# Edits to a minibinder against an AsnC-type HTH protein

The target was an HTH AsnC-type domain-containing protein from Pseudomonadota. Its binding site consisted mainly of a β-strand near the C-terminus and the face of a neighboring helix.

Target sequence: MDDIDQRLLALLGKDARTSASDLAATLKISRGTVQNRIGRMQDQGIIKRFTVELGDGQQDQQISAFTLIRVAADDGKVAIAALKRIEGVMDISTLSGEFDLVVELRTSSLRELDTLLDKIRAIKDVAQTQSHIRLMTVAL

Starting binder, 69 residues: GPVRIKLERTIDKDGTIVYTVIFTWEDSKNGPSAELWALLEEAQEEVRKLPVSEETYQRLKKKFEEYNQ

Predicted complex (target, then binder):
Amino acid sequence: MDDIDQRLLALLGKDARTSASDLAATLKISRGTVQNRIGRMQDQGIIKRFTVELGDGQQDQQISAFTLIRVAADDGKVAIAALKRIEGVMDISTLSGEFDLVVELRTSSLRELDTLLDKIRAIKDVAQTQSHIRLMTVAL
Amino acid sequence: GPVRIKLERTIDKDGTIVYTVIFTWEDSKNGPSAELWALLEEAQEEVRKLPVSEETYQRLKKKFEEYNQ
């Protein structure tokens, strides 16, 4: 993967709807070269898919939170296994420092979040939680 | 154990202003009180009313601080 491919990926990462003509103009290569490089990167799996990112206004219909967890045990394997079974737990990461785990949470309401946090606190070996609830607004 | 809560305002990477409520439990049996959830719902409703004035933010922040007493 060369410099042109890396620049293409960066430009598409900012706006995947950038036209092949605009990409070509920016990179000072032909539109056909842009199309061929994108096609090759898709075939090779370097580009898996194009997706959408929802705006902050749409995120206000969902509750987004993350919770830091300190476990009492030497490691977090039992807690991680329990967390994987809980609906609404989107991602689990291990940490070094005061907290041992961080979990990304998504629910449809604050009441569902309360229930979800109760389930997390009930897990054996969970000693402490610190929850961060995002009350989202759109920047002006 | 005690529940400590805090309202924070930050700017995300894309320039979005994000209002975050942080609260901590120290044992597995105690969840937030009905009073805390009511405060969370009020804050959620207020920050959804764009734009959020500095006066509104400081008023909400003070309510969160008073809850900790």

The binder's second strand paired with the target strand through backbone hydrogen bonds, from target T129 to T137. The binder's first helix lay against target L110, L113 and D114 and reached across to L135 and T137.

All structures here were modeled, and every effect on binding is a prediction rather than a measurement. Each round made one edit to the template, meaning the best design up to that point.

## Round 1: W25Q

Binder W25, on the second strand, rested against target L117 and R121 and paired its backbone with T129. W25Q was expected to leave affinity about intact, so the template stayed the same.

Glutamine gave up L117 but kept the R121 contact and the backbone bond. New backbone pairing with target M136 and V138 may have offset the loss of the ring.

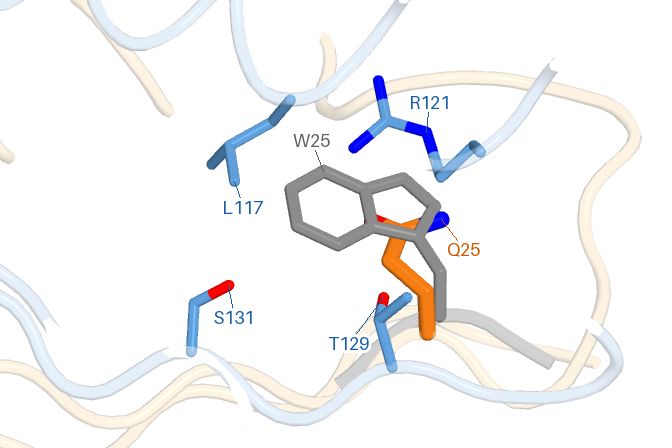
W25Q beside target L117, R121, T129 and S131, with the old side chain gray, the new one orange and target residues blue. In every panel, a dashed line is a polar contact in that particular model; the description keeps to bonds found in a majority of the models.

## Round 2: W37L

W37, on the binder's first helix, lay against target L110, L113 and D114 and hydrogen-bonded to D114. Predicted binding of the W37L variant was weaker than the template's, and the edit was dropped.

The variant could not be placed reliably on the target, so its contacts were unknown. Leucine has neither the indole's broad face nor its NH donor, and either loss could have mattered.

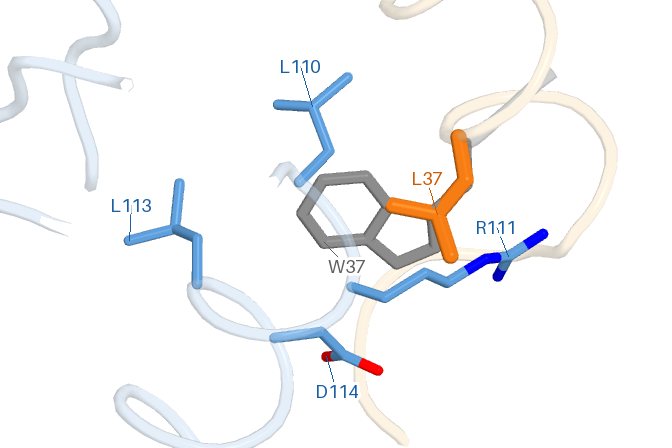
W37L with target L110, R111, L113 and D114.

## Round 3: R48H

Binder R48, further along that helix, only grazed target Q61 and T137. The R48H mutant was predicted to bind much as the template did and was not kept.

Histidine made only marginal contact, with target M136. Neither side chain was closely engaged in these models, which probably explains the small effect.

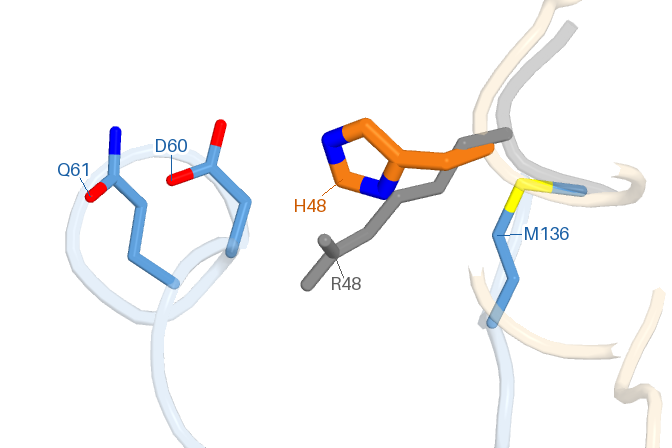
R48H with target D60, Q61 and M136.

## Round 4: F23I

F23, on the binder's second strand, contacted target L117, S131 and I133 and paired its backbone with S131. The computed effect of F23I on binding was strongly favorable, and this variant became the template.

Isoleucine kept the S131 bond and the I133 contact but no longer reached L117. Elsewhere, binder I17 and Y19 gained backbone bonds to target V138 and M136. A smaller, β-branched residue suits a strand and may have let the two sheets settle together. The same distant bonds had appeared with W25Q, however, so they alone did not explain the gain.

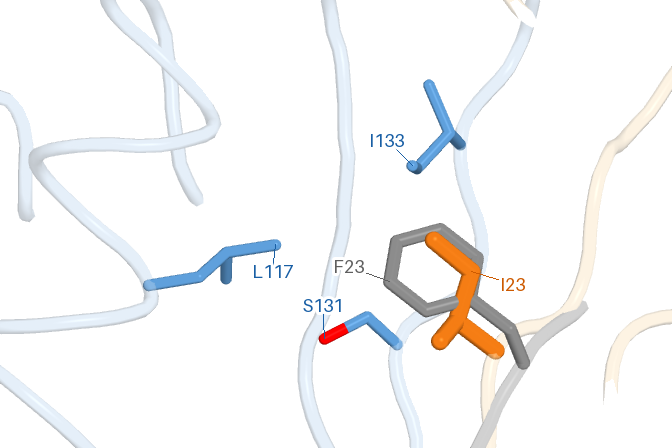
F23I with target L117, S131 and I133.

## Round 5: S28A

Binder S28, in the loop after the second strand, lightly brushed target R121, V126 and A127. Next to the template, the S28A variant was predicted to bind better, and the edit was carried forward.

Alanine nestled against those same residues, and its backbone hydrogen-bonded to R121 and to the backbone of A127. A methyl group probably fitted this small, partly nonpolar niche better than a hydroxyl, which is costly to remove from water.

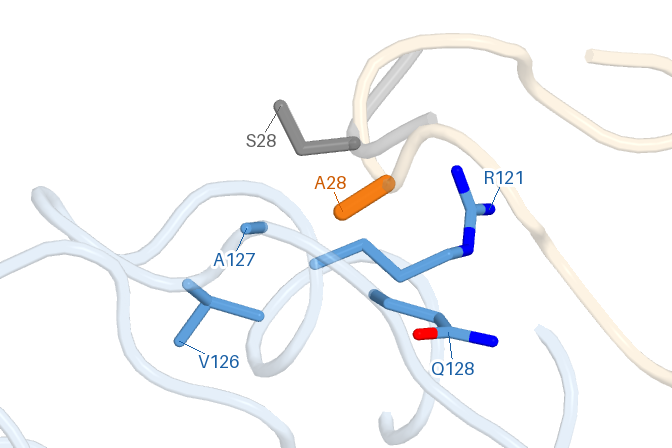
S28A with target R121, V126, A127 and Q128.

## Round 6: K29L

K29, next in the binder's loop, hydrogen-bonded to the backbone of target R121. Modeled binding for K29L was far weaker than for the template, so lysine stayed.

Leucine found no lasting contact, and binder A28 lost its hydrogen bonds to target R121 and A127. Lysine seemed to tether the loop to the end of the target helix, which a hydrocarbon side chain could not do.

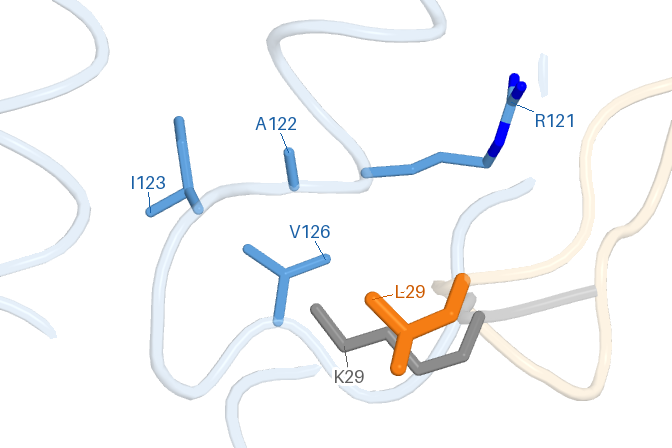
K29L with target R121, A122, I123 and V126.

## Round 7: V21L

Binder V21, midway along the second strand, paired its backbone with target I133 and leaned on L135. V21L was expected to lower affinity sharply and was set aside.

The binder shifted on the target. Its residue 21 now paired with target L135, its Y19 with T137 and its I17 with A139. Leucine, longer and not β-branched, may have fitted poorly in valine's space and so favored a different strand register.

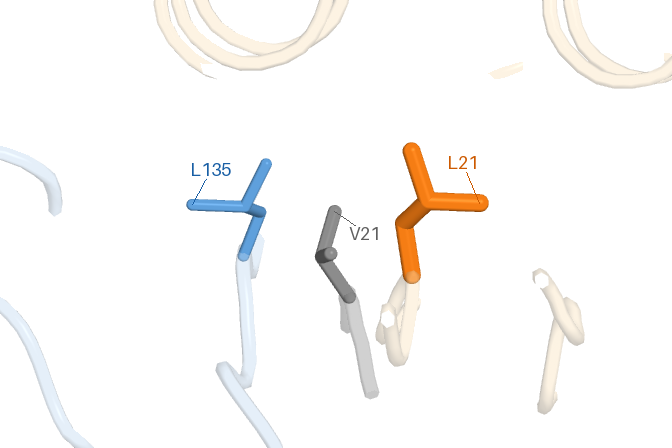
V21L with target L135, the old binder overlaid on the new pose.

## Round 8: A28G

Binder A28 sat against target R121, V126 and A127, with hydrogen bonds from its backbone to R121 and A127. For the A28G variant, computed binding was weaker than that of the template, which kept its alanine.

Glycine made only glancing contact with R121, and binder R48 lost a hydrogen bond to the backbone of target D60. Removing the methyl probably emptied the niche and made the loop more flexible.

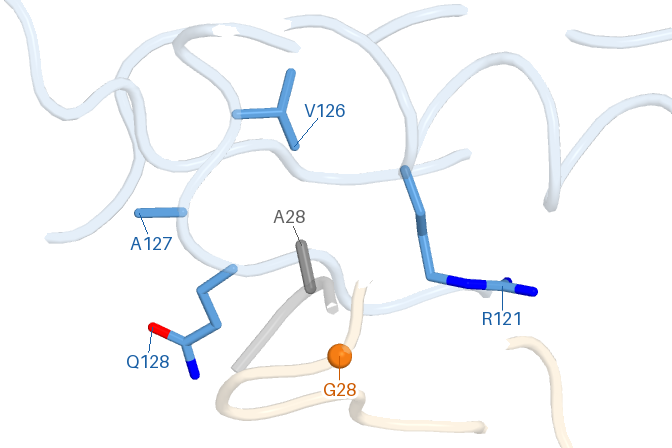
A28G with target R121, V126, A127 and Q128.

## Round 9: E26Q

E26, at the start of the binder's loop, hydrogen-bonded to target Q128. The E26Q mutant was expected to bind about as avidly as the template and was not adopted.

Glutamine also bonded to Q128, suggesting that the negative charge was dispensable.

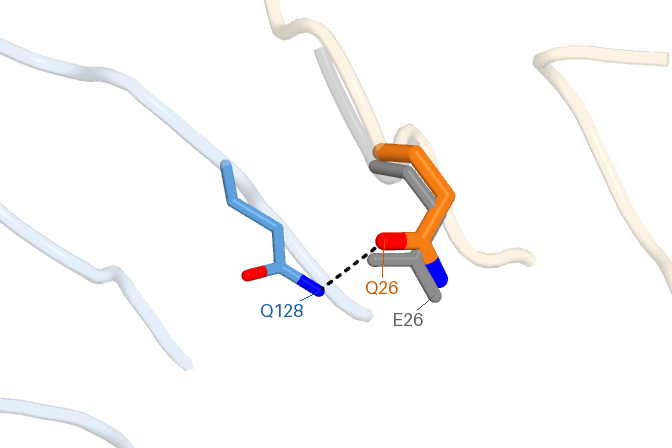
E26Q with target Q128.

## Round 10: E26H

E26H put histidine in place of the same binder glutamate, the partner of target Q128. The predicted effect on binding was neutral, and the template again kept E26.

Histidine only skimmed target A127 and Q128. The lost hydrogen bond apparently contributed little, as is common when water can supply a substitute.

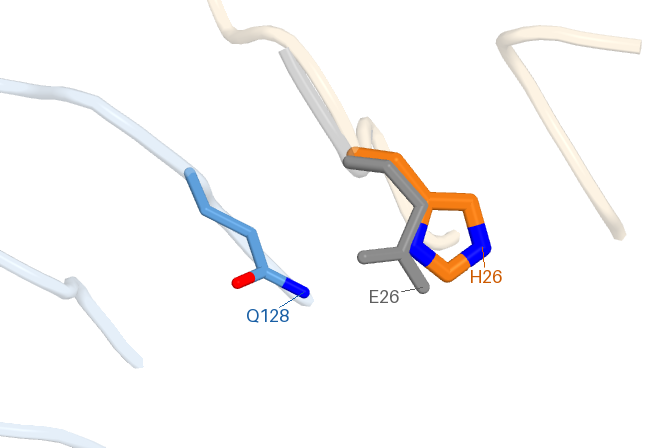
E26H with target Q128.

## Round 11: D27L

Binder loop residue D27 had only faint contact with target A127. Compared with the template, the D27L variant was predicted to bind far worse and was discarded.

Leucine itself gained packing and a backbone bond with A127. However, binder A28 lost its packing and hydrogen bond with target R121, and binder E26 lost its bond to Q128. Aspartate often stabilizes turns, so D27 may have held its neighbors in position while hardly meeting the target itself.

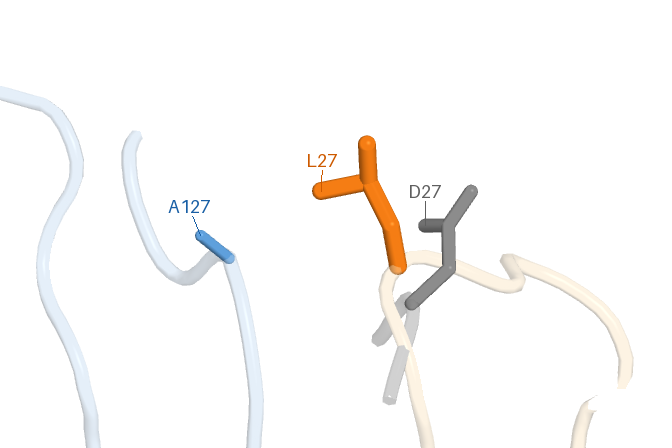
D27L with target A127.

## Round 12: G31K

G31, later in the binder's loop, was just within reach of target R121. Against the template, G31K gave stronger predicted binding and was carried forward.

Lysine made no persistent target contact, and the bond from binder E26 to target Q128 disappeared, so the contacts did not explain the gain. Replacing glycine might have stiffened the loop.

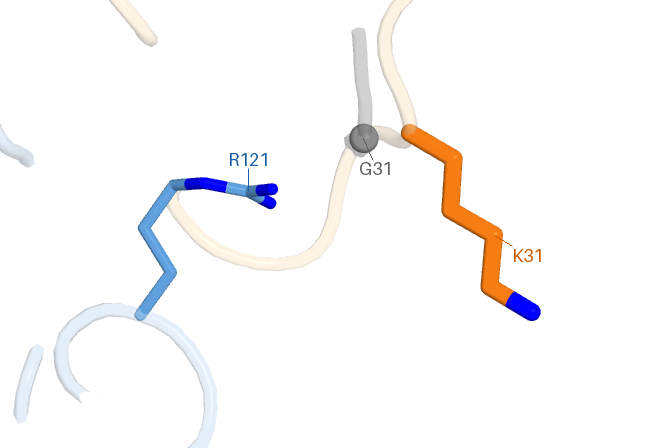
G31K with target R121.

## Round 13: I5A

I5, on the binder's first strand, had no regular contact with the target. I5A was expected to leave affinity essentially unchanged and was not retained.

Alanine also stayed clear of the target. Binder E26 regained its bond to target Q128 and binder L40 met L110, while binder K29 lost a bond to the I123 backbone. These indirect changes may have been minor or canceled out.

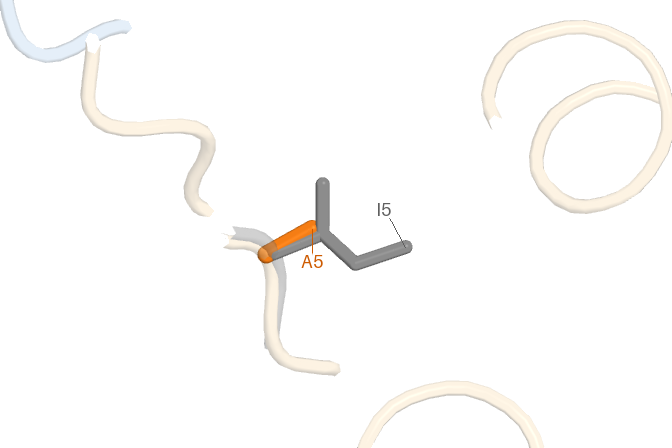
I5A, with no target residue near enough to be drawn.

## Round 14: K29R

In this template, binder K29 hydrogen-bonded to the backbones of target R121 and I123. The K29R variant's modeled binding was on par with the template's, so lysine remained.

Arginine bonded to the backbones of target R121 and V126. Taken with K29L, this suggested that the position needed a long, positively charged donor able to reach backbone carbonyls.

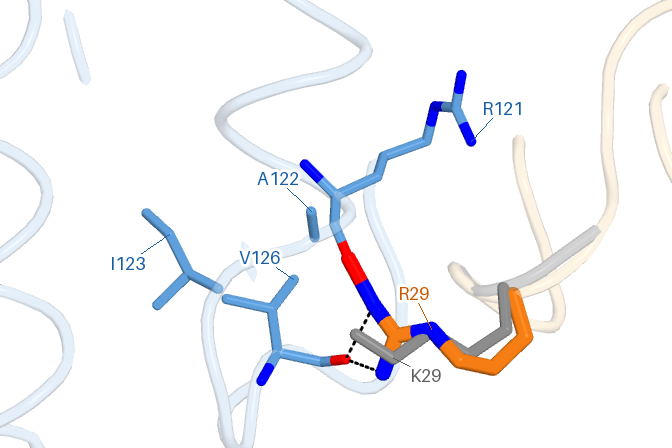
K29R with target R121, A122, I123 and V126.

## Round 15: T20M

T20, on the binder's second strand, rested on target H132. The T20M mutant was predicted to bind about as well as the template and was left out.

Methionine rested on H132 too, with small packing changes elsewhere. Its extra length found no new partner, the likely reason it added nothing.

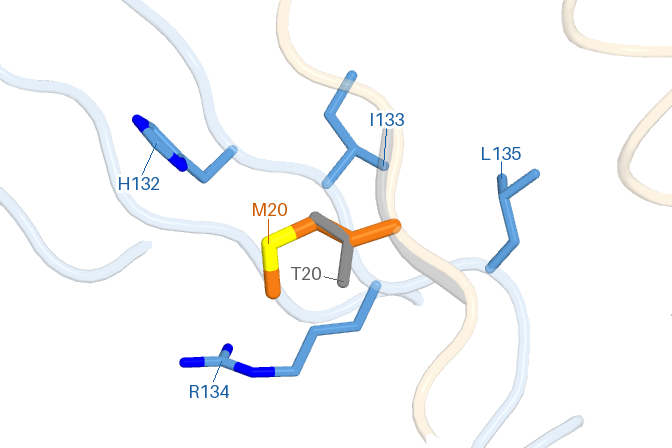
T20M with target H132, I133, R134 and L135.

## Round 16: V18W

Binder V18, on the same face of that strand, contacted target R134. The computed effect of V18W on binding was neutral, and valine stayed.

Tryptophan likewise lay against R134. This face of the sheet appeared open enough to accept a large ring without benefiting from it.

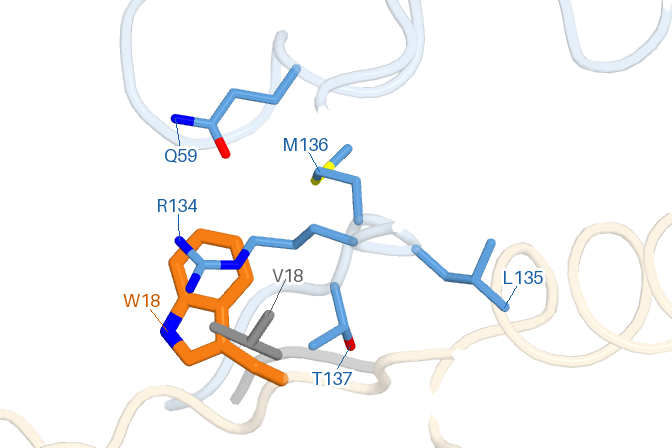
V18W with target Q59, R134, L135, M136 and T137.

## Round 17: A28E

A28E introduced glutamate where the binder's alanine was tucked against target R121, V126 and A127. Next to the template, the variant was expected to bind far worse, and it was dropped.

Glutamate kept only a slight touch on A127, and binder K29 lost its bonds to target R121 and I123. No salt bridge to R121 appeared. The long, charged side chain probably did not fit and pushed the loop away.

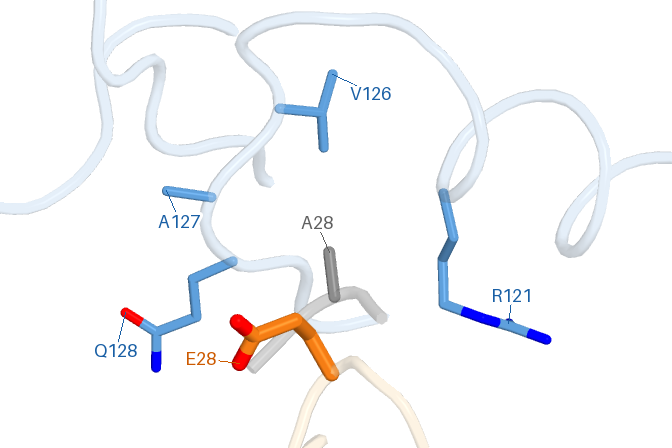
A28E with target R121, V126, A127 and Q128.

## Round 18: A28T

A28T replaced the same binder alanine, whose backbone bonded to target R121 and A127. Predicted binding was far weaker than the template's, and alanine was kept.

Threonine contacted target R121, V126, A127 and Q128 and hydrogen-bonded to the V126 backbone. Yet alanine's backbone bonds were gone, as were those from binder K29 to target R121 and I123. The branched side chain seemed to occupy the niche at the cost of the loop's alignment.

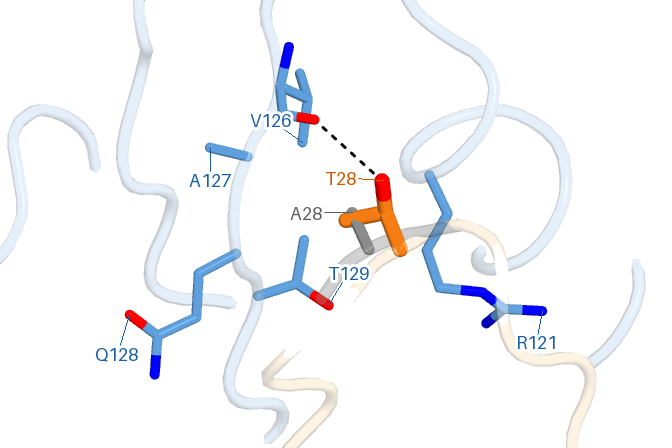
A28T with target R121, V126, A127, Q128 and T129.

## The design with F23I, S28A and G31K

The best design of the series carried F23I, S28A and G31K. It was predicted to bind far better than the starting binder, and its interface was modeled with confidence.

Final sequence: GPVRIKLERTIDKDGTIVYTVIITWEDAKNKPSAELWALLEEAQEEVRKLPVSEETYQRLKKKFEEYNQ

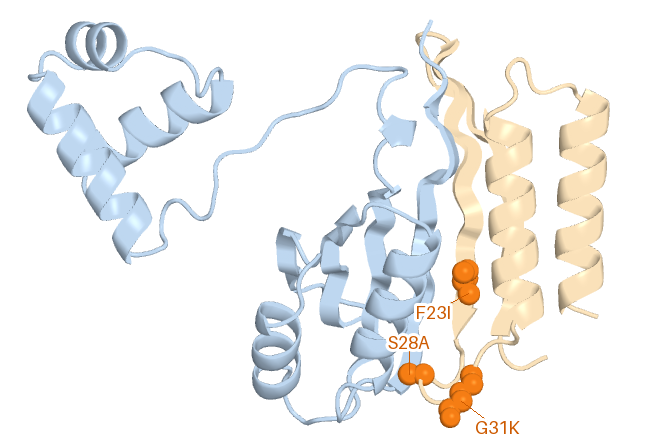
The whole final complex, with the target pale blue, the binder pale orange and the side chains changed by F23I, S28A and G31K as orange spheres.

## What the predictions favored

The predictions favored a binder strand paired along target T129 to V138, through the backbones of binder I17, Y19, V21, I23 and W25. Compact, β-branched hydrophobic residues did best at binder 21 and 23, facing target L135 and I133. Leucine at 21 and phenylalanine at 23 fared much worse. On the binder's helix, tryptophan was preferred to leucine at 37, where it covered target L110, L113 and L117 and bonded to D114.

The binder loop beside target R121 did best with aspartate at 27, alanine at 28, lysine or arginine at 29, and lysine rather than glycine at 31. Binder positions 5, 18, 20, 25, 26 and 48 tolerated the edits tried without a predicted gain. The models argued against leucine at 27 or 29, and against making residue 28 smaller, larger or more polar than alanine.